Fitting a nanobody to a bacterial cache domain

A surface that mixes charged, polar and nonpolar groups poses a chemical problem: a binder must cover the greasy parts while compensating any polar group it strips of water. The site here, on a bacterial cache domain-containing protein, spreads such a mixture across helix, strand and loop.

Target sequence: MNKAADLINRKGKEAFQEFRVKGSEWFHGTTYLFVYDMNSKVLLNPAFPAREGTMVTGQKDANGKLFHDALIETAADKGSGWVDYMFPKPGQSTPSHKWTYVKSVKIDGEAGLVGSGFYPD

Starting nanobody (VHH) sequence: QVQLVESGGGLVQAEGSLRLSCLVSGDIFSRALLGWYRQAPGKQREFVARITPNGVPSYADSVRGRFTISKDNSKKTLYLQMGSLQPEDTAVYYCRLYYLESYWGQGTQVTVSS

Here is the predicted structure of the unmutated complex.
């Protein structure tokens, strides 16, 4: 996570090209990075590209958790931390339990967050 | 340098209303995530309301429908309109600005008597 955040802080959105490369350290199996701005706009999600450009404020997971708000609050309040929620694995539509580590970043001069997680099951 | 100053707190009867203001110095107001938090004696600080840079509000379940967060970018002022106040709303209310890091006000006391 620290390596990805450092790349974003240095290169802004230009870092996203590396993160989209399937088979790389950034995007393989169920591992991928995502990036939001502080308006809850999805700036990067290579596992679910149709989500890019959408606003996700107020969306709930399968258990009713406002998980996007929890990710933003964790980044804003603590700078980084873990959040769990229900979210589909790449290529699936059925939600699975996910643990995401989120870290605050600067993206071309604007505040945002970068996250990556794993599915324990 | 960013400074936040809350005002508008006070003593109010149950079912009453108050409007809090938070005046922010500095140039980043319109680009920041802004919010209100509160802390009752002996409790941890809790989220009340948040507004995104483009004006989309979010609320804690305990205040939804009673409180309204808003902002005026030209005045660099964040507001919290509090209605239908109850004794459990008694707390020190803090405004928060987040832009790469968080800035907090010193707080304003709200006391709701039954």
């Amino acid at each position: 996570m620290n390596k990805a955040a450092d790349l974003i802080n240095r290169k802004g959105k230009e870092a996203f090209q590396e993160f989209r490369v399937k088979g790389s350290e950034w995007f393989h199996g169920t591992t991928y990075l995502f990036v939001y701005d502080m308006n809850s706009k999805v700036l990067l999600n290579p596992a679910f590209p149709a989500r890019e450009g959408t606003m996700v404020t107020g969306q709930k997971d399968a258990n009713g958790k406002l998980f996007h708000d929890a990710l933003i609050e964790t980044a804003a309040d603590k700078g980084s931390g873990w959040v769990d929620y229900m979210f589909p694995k790449p290529g699936q539509s059925t939600p699975s339990h996910k643990w995401t580590y989120v870290k605050s970043v600067k993206i071309d001069g604007e505040a945002g967050l970068v996250g990556s997680g794993f599915y324990p099951d | 340098q960013v400074q936040l100053v809350e005002s508008g707190g006070g003593l109010v009867q149950a079912e009453g209303s108050l409007r809090l203001s938070c005046l922010v110095s500095g140039d980043i107001f319109s680009r920041a995530l802004l919010g209100w938090y509160r802390q009752a004696p002996g409790k941890q600080r809790e989220f009340v309301a948040r507004i995104t840079p483009n004006g989309v509000p979010s609320y804690a379940d305990s205040v939804r429908g009673r409180f309204t967060i808003s902002k005026d970018n030209s005045k660099k002022t964040l507001y919290l309109q509090m209605g239908s106040l109850q004794p459990e709303d008694t707390a020190v209310y803090y405004c928060r600005l987040y832009y790469l890091e968080s800035y907090w006000g010193q707080g304003t006391q709200v006391t709701v008597s039954s």

All structures and effects on binding come from a computer model, and none is measured. Residues are numbered sequentially along each chain, not by an antibody scheme. Each mutant alters the nanobody and is compared with the parent sequence, the best design so far.

Problem: Y98F removes a hydroxyl from CDR3, the nanobody's third binding loop. How does the mutant fare?

Solution: It scores below the parent sequence. Neither design settles into a reliable position on the target, so no particular contact explains the difference.

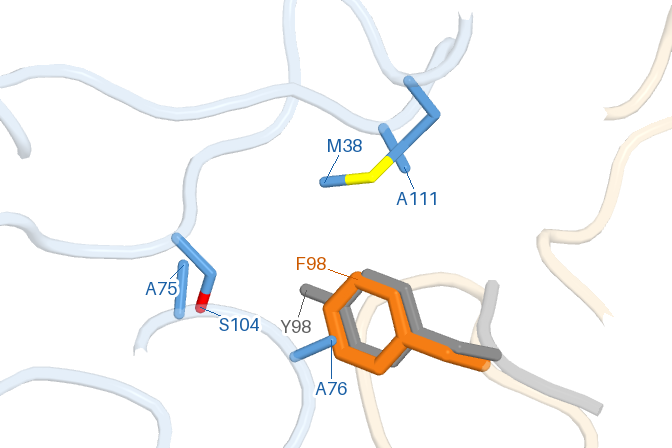
Y98F near target M38, A75, A76 and S104, with the old side chain gray, the new one orange and target residues blue. Dashes in these pictures mark polar contacts in a single prediction; only those that persist from model to model count as bonds in the text.

Problem: L100V shortens a nonpolar side chain in CDR3. What follows?

Solution: The mutation is computed to be unfavorable. Placement is uncertain with either residue, leaving the cause open.

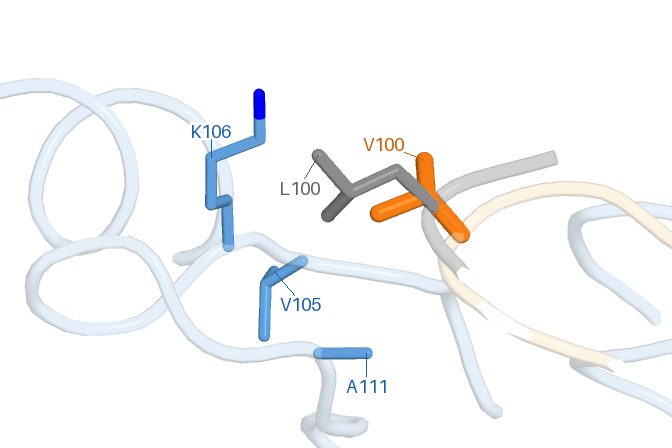
L100V with target V105, K106 and A111.

Problem: What happens when R96N trades a positive charge in CDR3 for a short, neutral amide?

Solution: This is predicted to impair binding. Without a dependable complex, the loss cannot be traced to a charge pair.

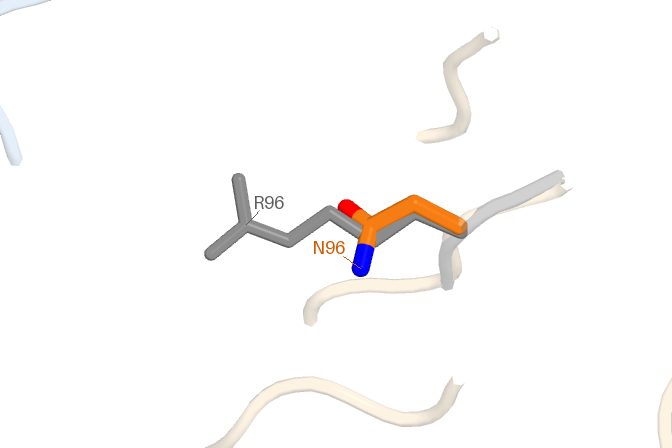
R96N, with the old binder laid onto the new pose and no target residue close enough to draw.

Problem: Y98L replaces the CDR3 ring with a branched aliphatic group. How does it compare?

Solution: Leucine scores below tyrosine, and the binding arrangement remains unresolved.

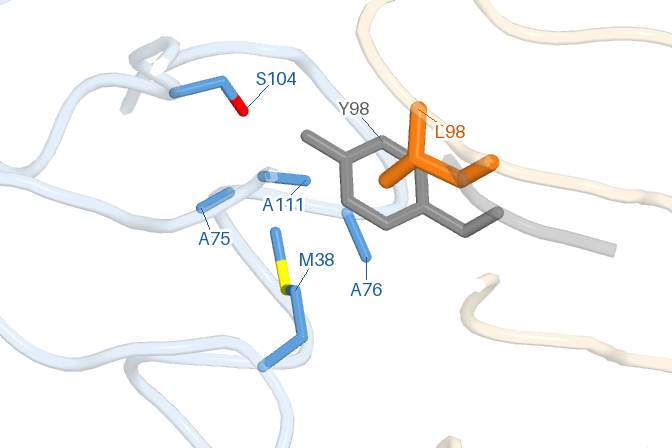
Y98L with target M38, A75, A76 and S104.

Problem: S102P restricts the CDR3 backbone with proline. What is the effect?

Solution: The mutant scores about level with the parent sequence, so serine stays. Neither version docks convincingly.

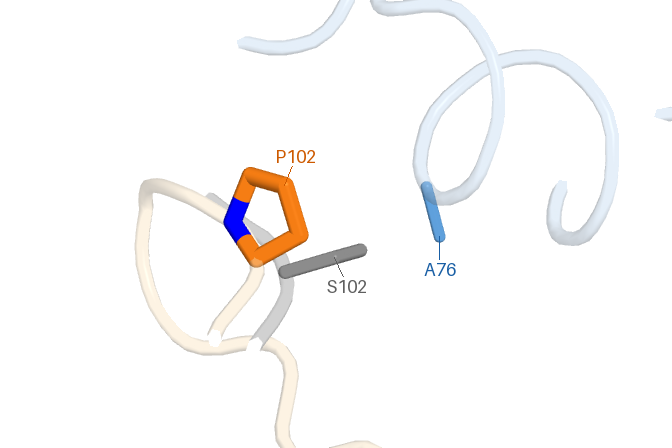
S102P beside target A76.

Problem: How does Y98H, which gives CDR3 a smaller, more polar ring, perform?

Solution: It is computed to be unfavorable, again without trustworthy contacts. Phenylalanine, leucine and histidine all trail tyrosine, suggesting that its ring and hydroxyl may be useful together.

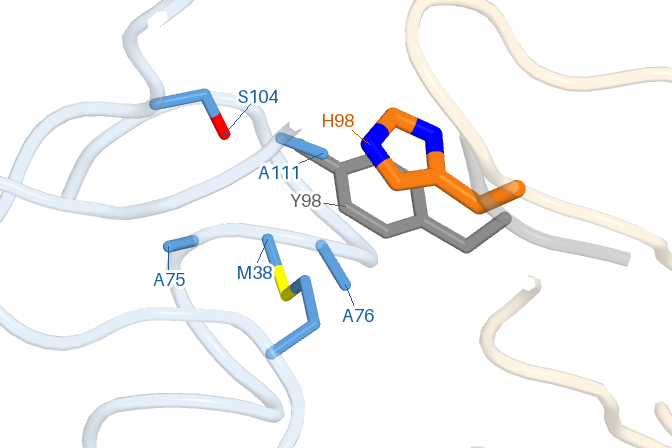
Y98H with target M38, A75, A76 and S104.

Problem: P53Q exchanges a rigid CDR2 proline for flexible glutamine. What results?

Solution: The exchange is predicted to impair binding. Proline might help shape the loop, but both complexes are too uncertain to tell.

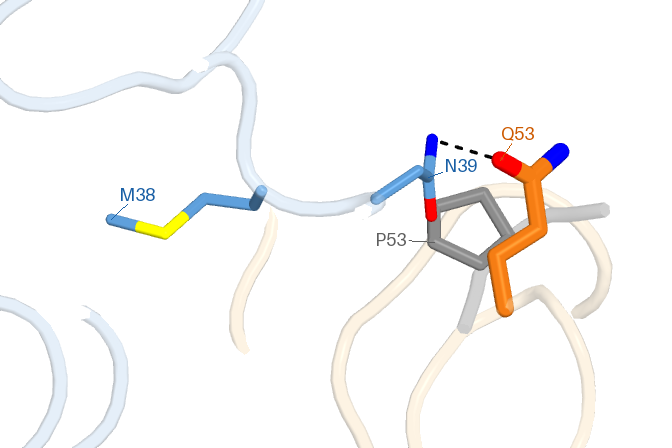
P53Q beside target M38 and N39.

Problem: L100W puts a bulky aromatic group in CDR3. Where does it rank?

Solution: It scores below the parent sequence, which is still the starting nanobody. There is no well-defined interface to supply a reason.

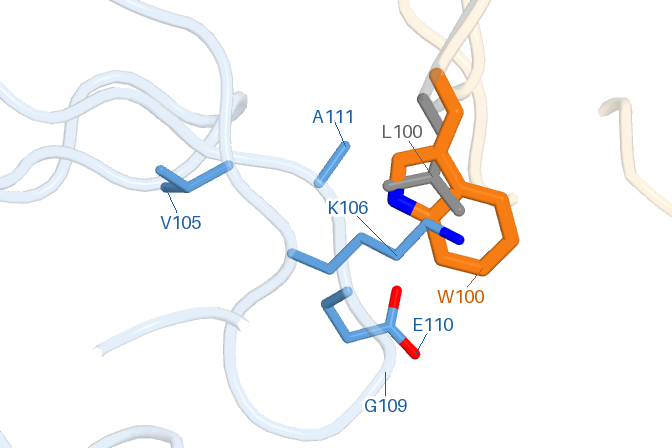
L100W with target V105, K106, E110 and A111.

Problem: T52Q lengthens a polar side chain in CDR2. What does that do?

Solution: The mutant scores far above the parent sequence and replaces it. With threonine, the nanobody has no reliable placement. With glutamine, a defined complex appears: Q52 lies against target N39 and T57 and hydrogen-bonds to S40, T57 and the backbone of N39. The longer reach of its amide, which both donates and accepts hydrogen bonds, probably anchors CDR2 on this polar patch.

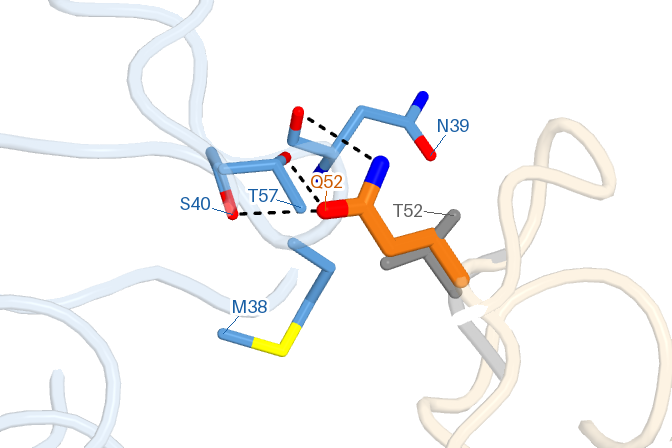
T52Q with target M38, N39, S40 and T57.

Problem: Y99W swaps a CDR3 phenol for a larger indole. How does the interface respond?

Solution: The modelled interface improves, and W99 is carried forward with Q52. Y99 hydrogen-bonds to target E110 and the backbones of G109 and A111, while resting against E110 and A111. Tryptophan gives up those bonds but extends the packing to target K106, and nanobody R31 gains a hydrogen bond to the G109 backbone. Broader coverage, perhaps helped by that new bond, seems to outweigh the losses.

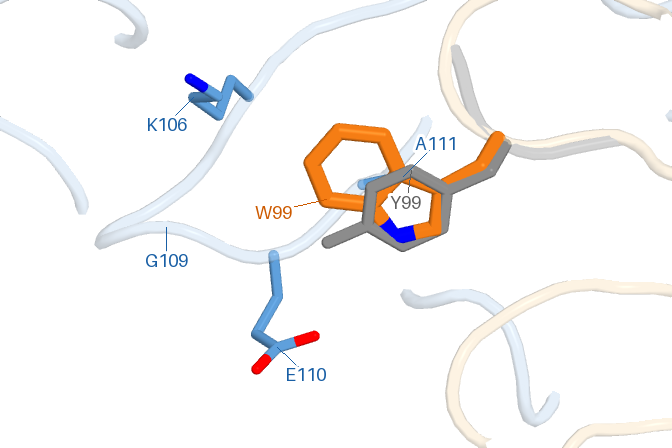
Y99W with target K106, G109, E110 and A111.

Problem: L100M makes this CDR3 side chain unbranched at a similar size. What is predicted?

Solution: It is computed to be strongly unfavorable. Methionine, like leucine, contacts target V105, K106 and A111, but the hydrogen bond from this position's backbone to target S104 disappears. Closer contact between nanobody V56 and target T57 does not compensate. Leucine's shape may be what seats the backbone for bonding.

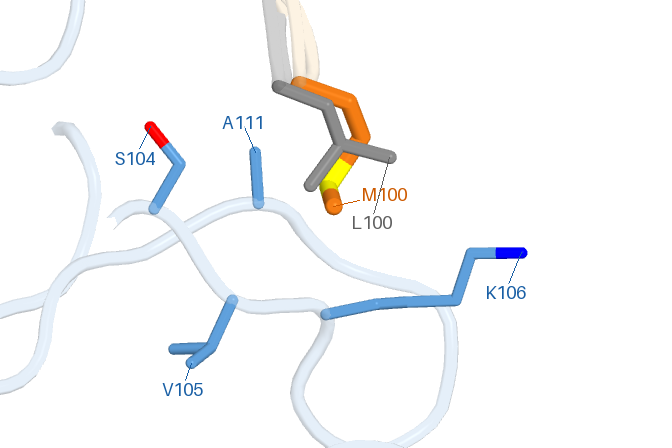
L100M with target S104, V105, K106 and A111.

Problem: What comes of removing a small CDR3 side chain through S102G?

Solution: The modelled interface deteriorates sharply. Serine hydrogen-bonds to the backbone of target A76, a residue that glycine only grazes. Nanobody R96 gains a bond to that backbone and moves its salt bridge from target E73 to D77, while nanobody L100 loses its bond to target S104 and its packing against V105. The missing hydroxyl and added flexibility plausibly let the loop rearrange.

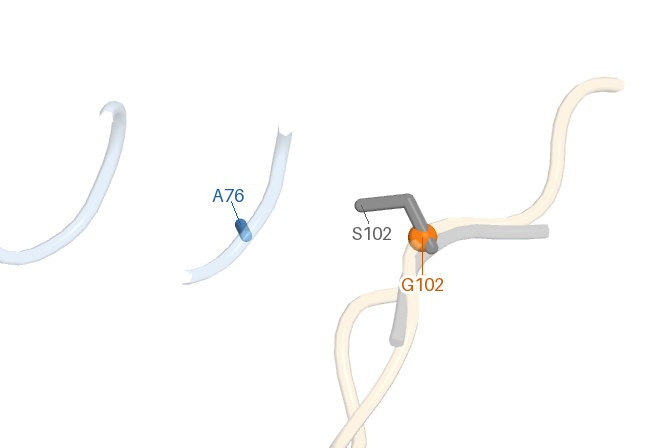
S102G beside target A76.

Problem: W99I substitutes a compact nonpolar group for the CDR3 indole. How does it score?

Solution: It scores far below the parent sequence. Tryptophan covers target K106, E110 and A111, whereas with isoleucine the model can no longer place the nanobody reliably. Since tyrosine also supports a defined complex, a broad aromatic face appears to matter more than greasiness alone.

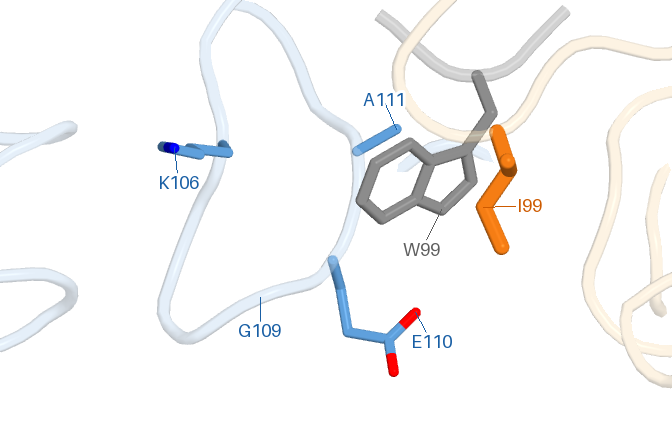
W99I with target K106, G109, E110 and A111.

Problem: V56A trims a nonpolar residue in CDR2. What is the outcome?

Solution: Trimming it is predicted to impair binding. Both residues merely brush target T57, so local contacts do not explain the result. Elsewhere, nanobody R50 loses its packing against target E73, and nanobody L100 loses its bond to target S104 and its contact with V105, which hints at a wider shift.

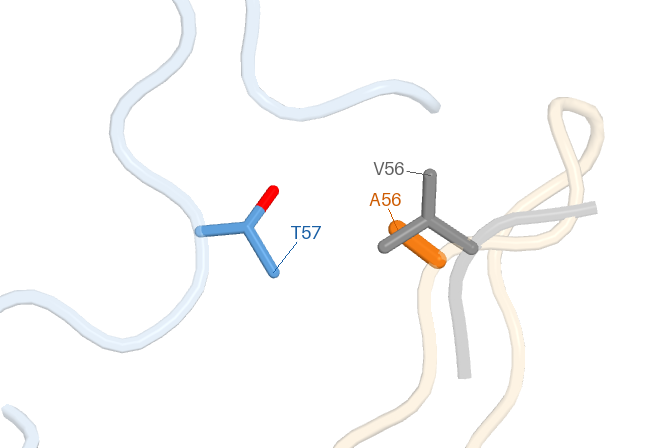
V56A beside target T57.

Problem: How does R96N fare in CDR3 now that the parent sequence carries Q52 and W99?

Solution: Here it is computed to be highly unfavorable. Arginine forms a salt bridge with target E73, while asparagine makes no lasting contact. Nanobody Y37 also loses its hydrogen bond and packing with E73, and the L100 backbone releases target S104. New contacts from nanobody F47, V56 and S58 to target E73, T57 and D69, respectively, do not make up the difference. A long, positive side chain seems suited to this acidic helix.

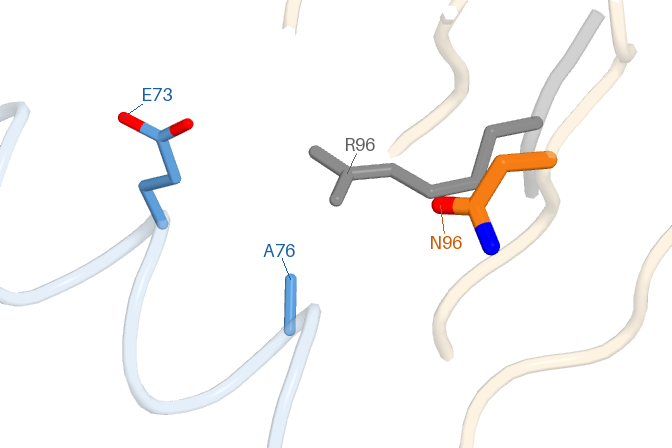
R96N with target E73 and A76.

Problem: L100K introduces a positive charge into CDR3. What happens?

Solution: The mutation is predicted to impair binding severely. Leucine nestles against target V105, K106 and A111 with its backbone bonded to S104, but the lysine mutant has no dependable placement. Burying a charge beside K106 may be costly. Valine, tryptophan and methionine also trail leucine, so shape probably matters too.

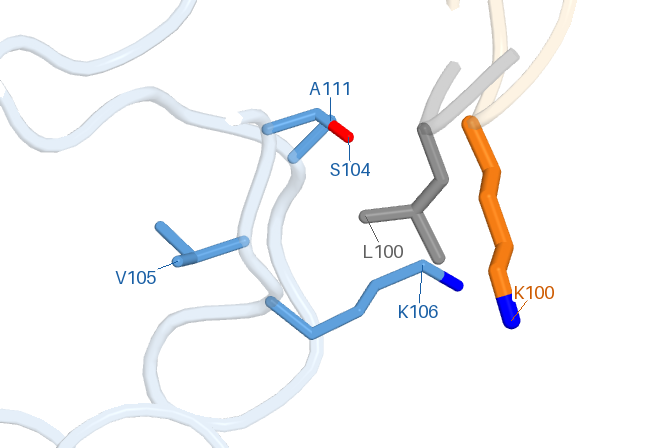
L100K with target S104, V105, K106 and A111.

Problem: L33I moves a side-chain branch closer to the CDR1 backbone. What changes?

Solution: The modelled interface improves, and the mutation is kept. Leucine only skims target M38 and I72, whereas isoleucine packs against both. The two isomers have the same size, so the gain likely reflects a closer fit to this nonpolar patch.

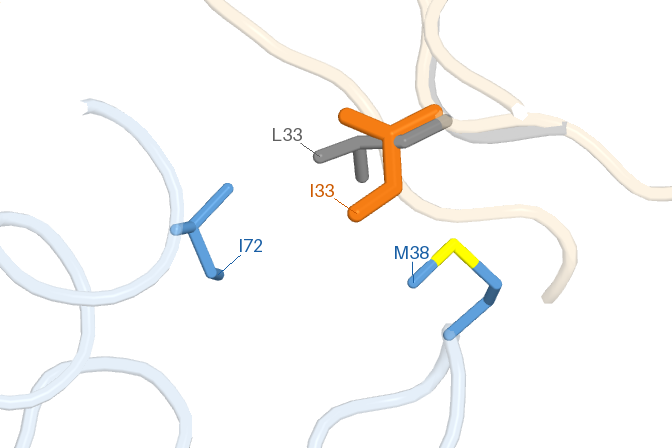
L33I with target M38 and I72.

The best design overall combines L33I, T52Q and Y99W. It scores far above the starting nanobody, and its interface is predicted with confidence.

Final sequence: QVQLVESGGGLVQAEGSLRLSCLVSGDIFSRAILGWYRQAPGKQREFVARIQPNGVPSYADSVRGRFTISKDNSKKTLYLQMGSLQPEDTAVYYCRLYWLESYWGQGTQVTVSS

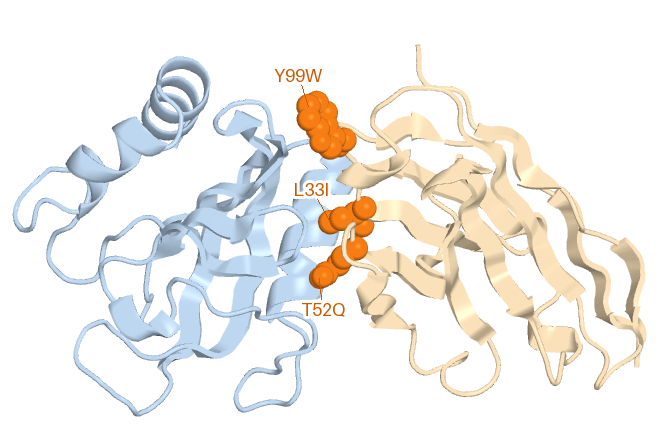
The final complex, with the target pale blue, the nanobody pale orange and the L33I, T52Q and Y99W side chains as orange spheres.

The predictions favor a binder that matches each patch of this target in chemistry and shape. For the polar patch at target N39, S40 and T57, they favor the long amide of nanobody Q52, with P53, N54 and V56 packing nearby. Target M38 and I72 suit the branched, nonpolar I33. The acidic helix suits positive and hydrogen-bonding partners: nanobody R50 pairs with target D69 and E73, while nanobody R96 and Y37 also engage E73. Outside the helix, nanobody R31 pairs with target E110.

In CDR3, the model prefers Y98, which lies against target M38, A75 and A76 and hydrogen-bonds to S104. It also favors a broad aromatic residue at 99 over target K106, E110 and A111, leucine at 100 with its backbone bonded to target S104, and serine at 102 bonded to the target's A76 backbone. The changes to avoid, on these predictions, are removing the charge at 96, replacing Y98 or P53, putting a small aliphatic residue at 99, reshaping or charging L100, and trimming V56 or S102.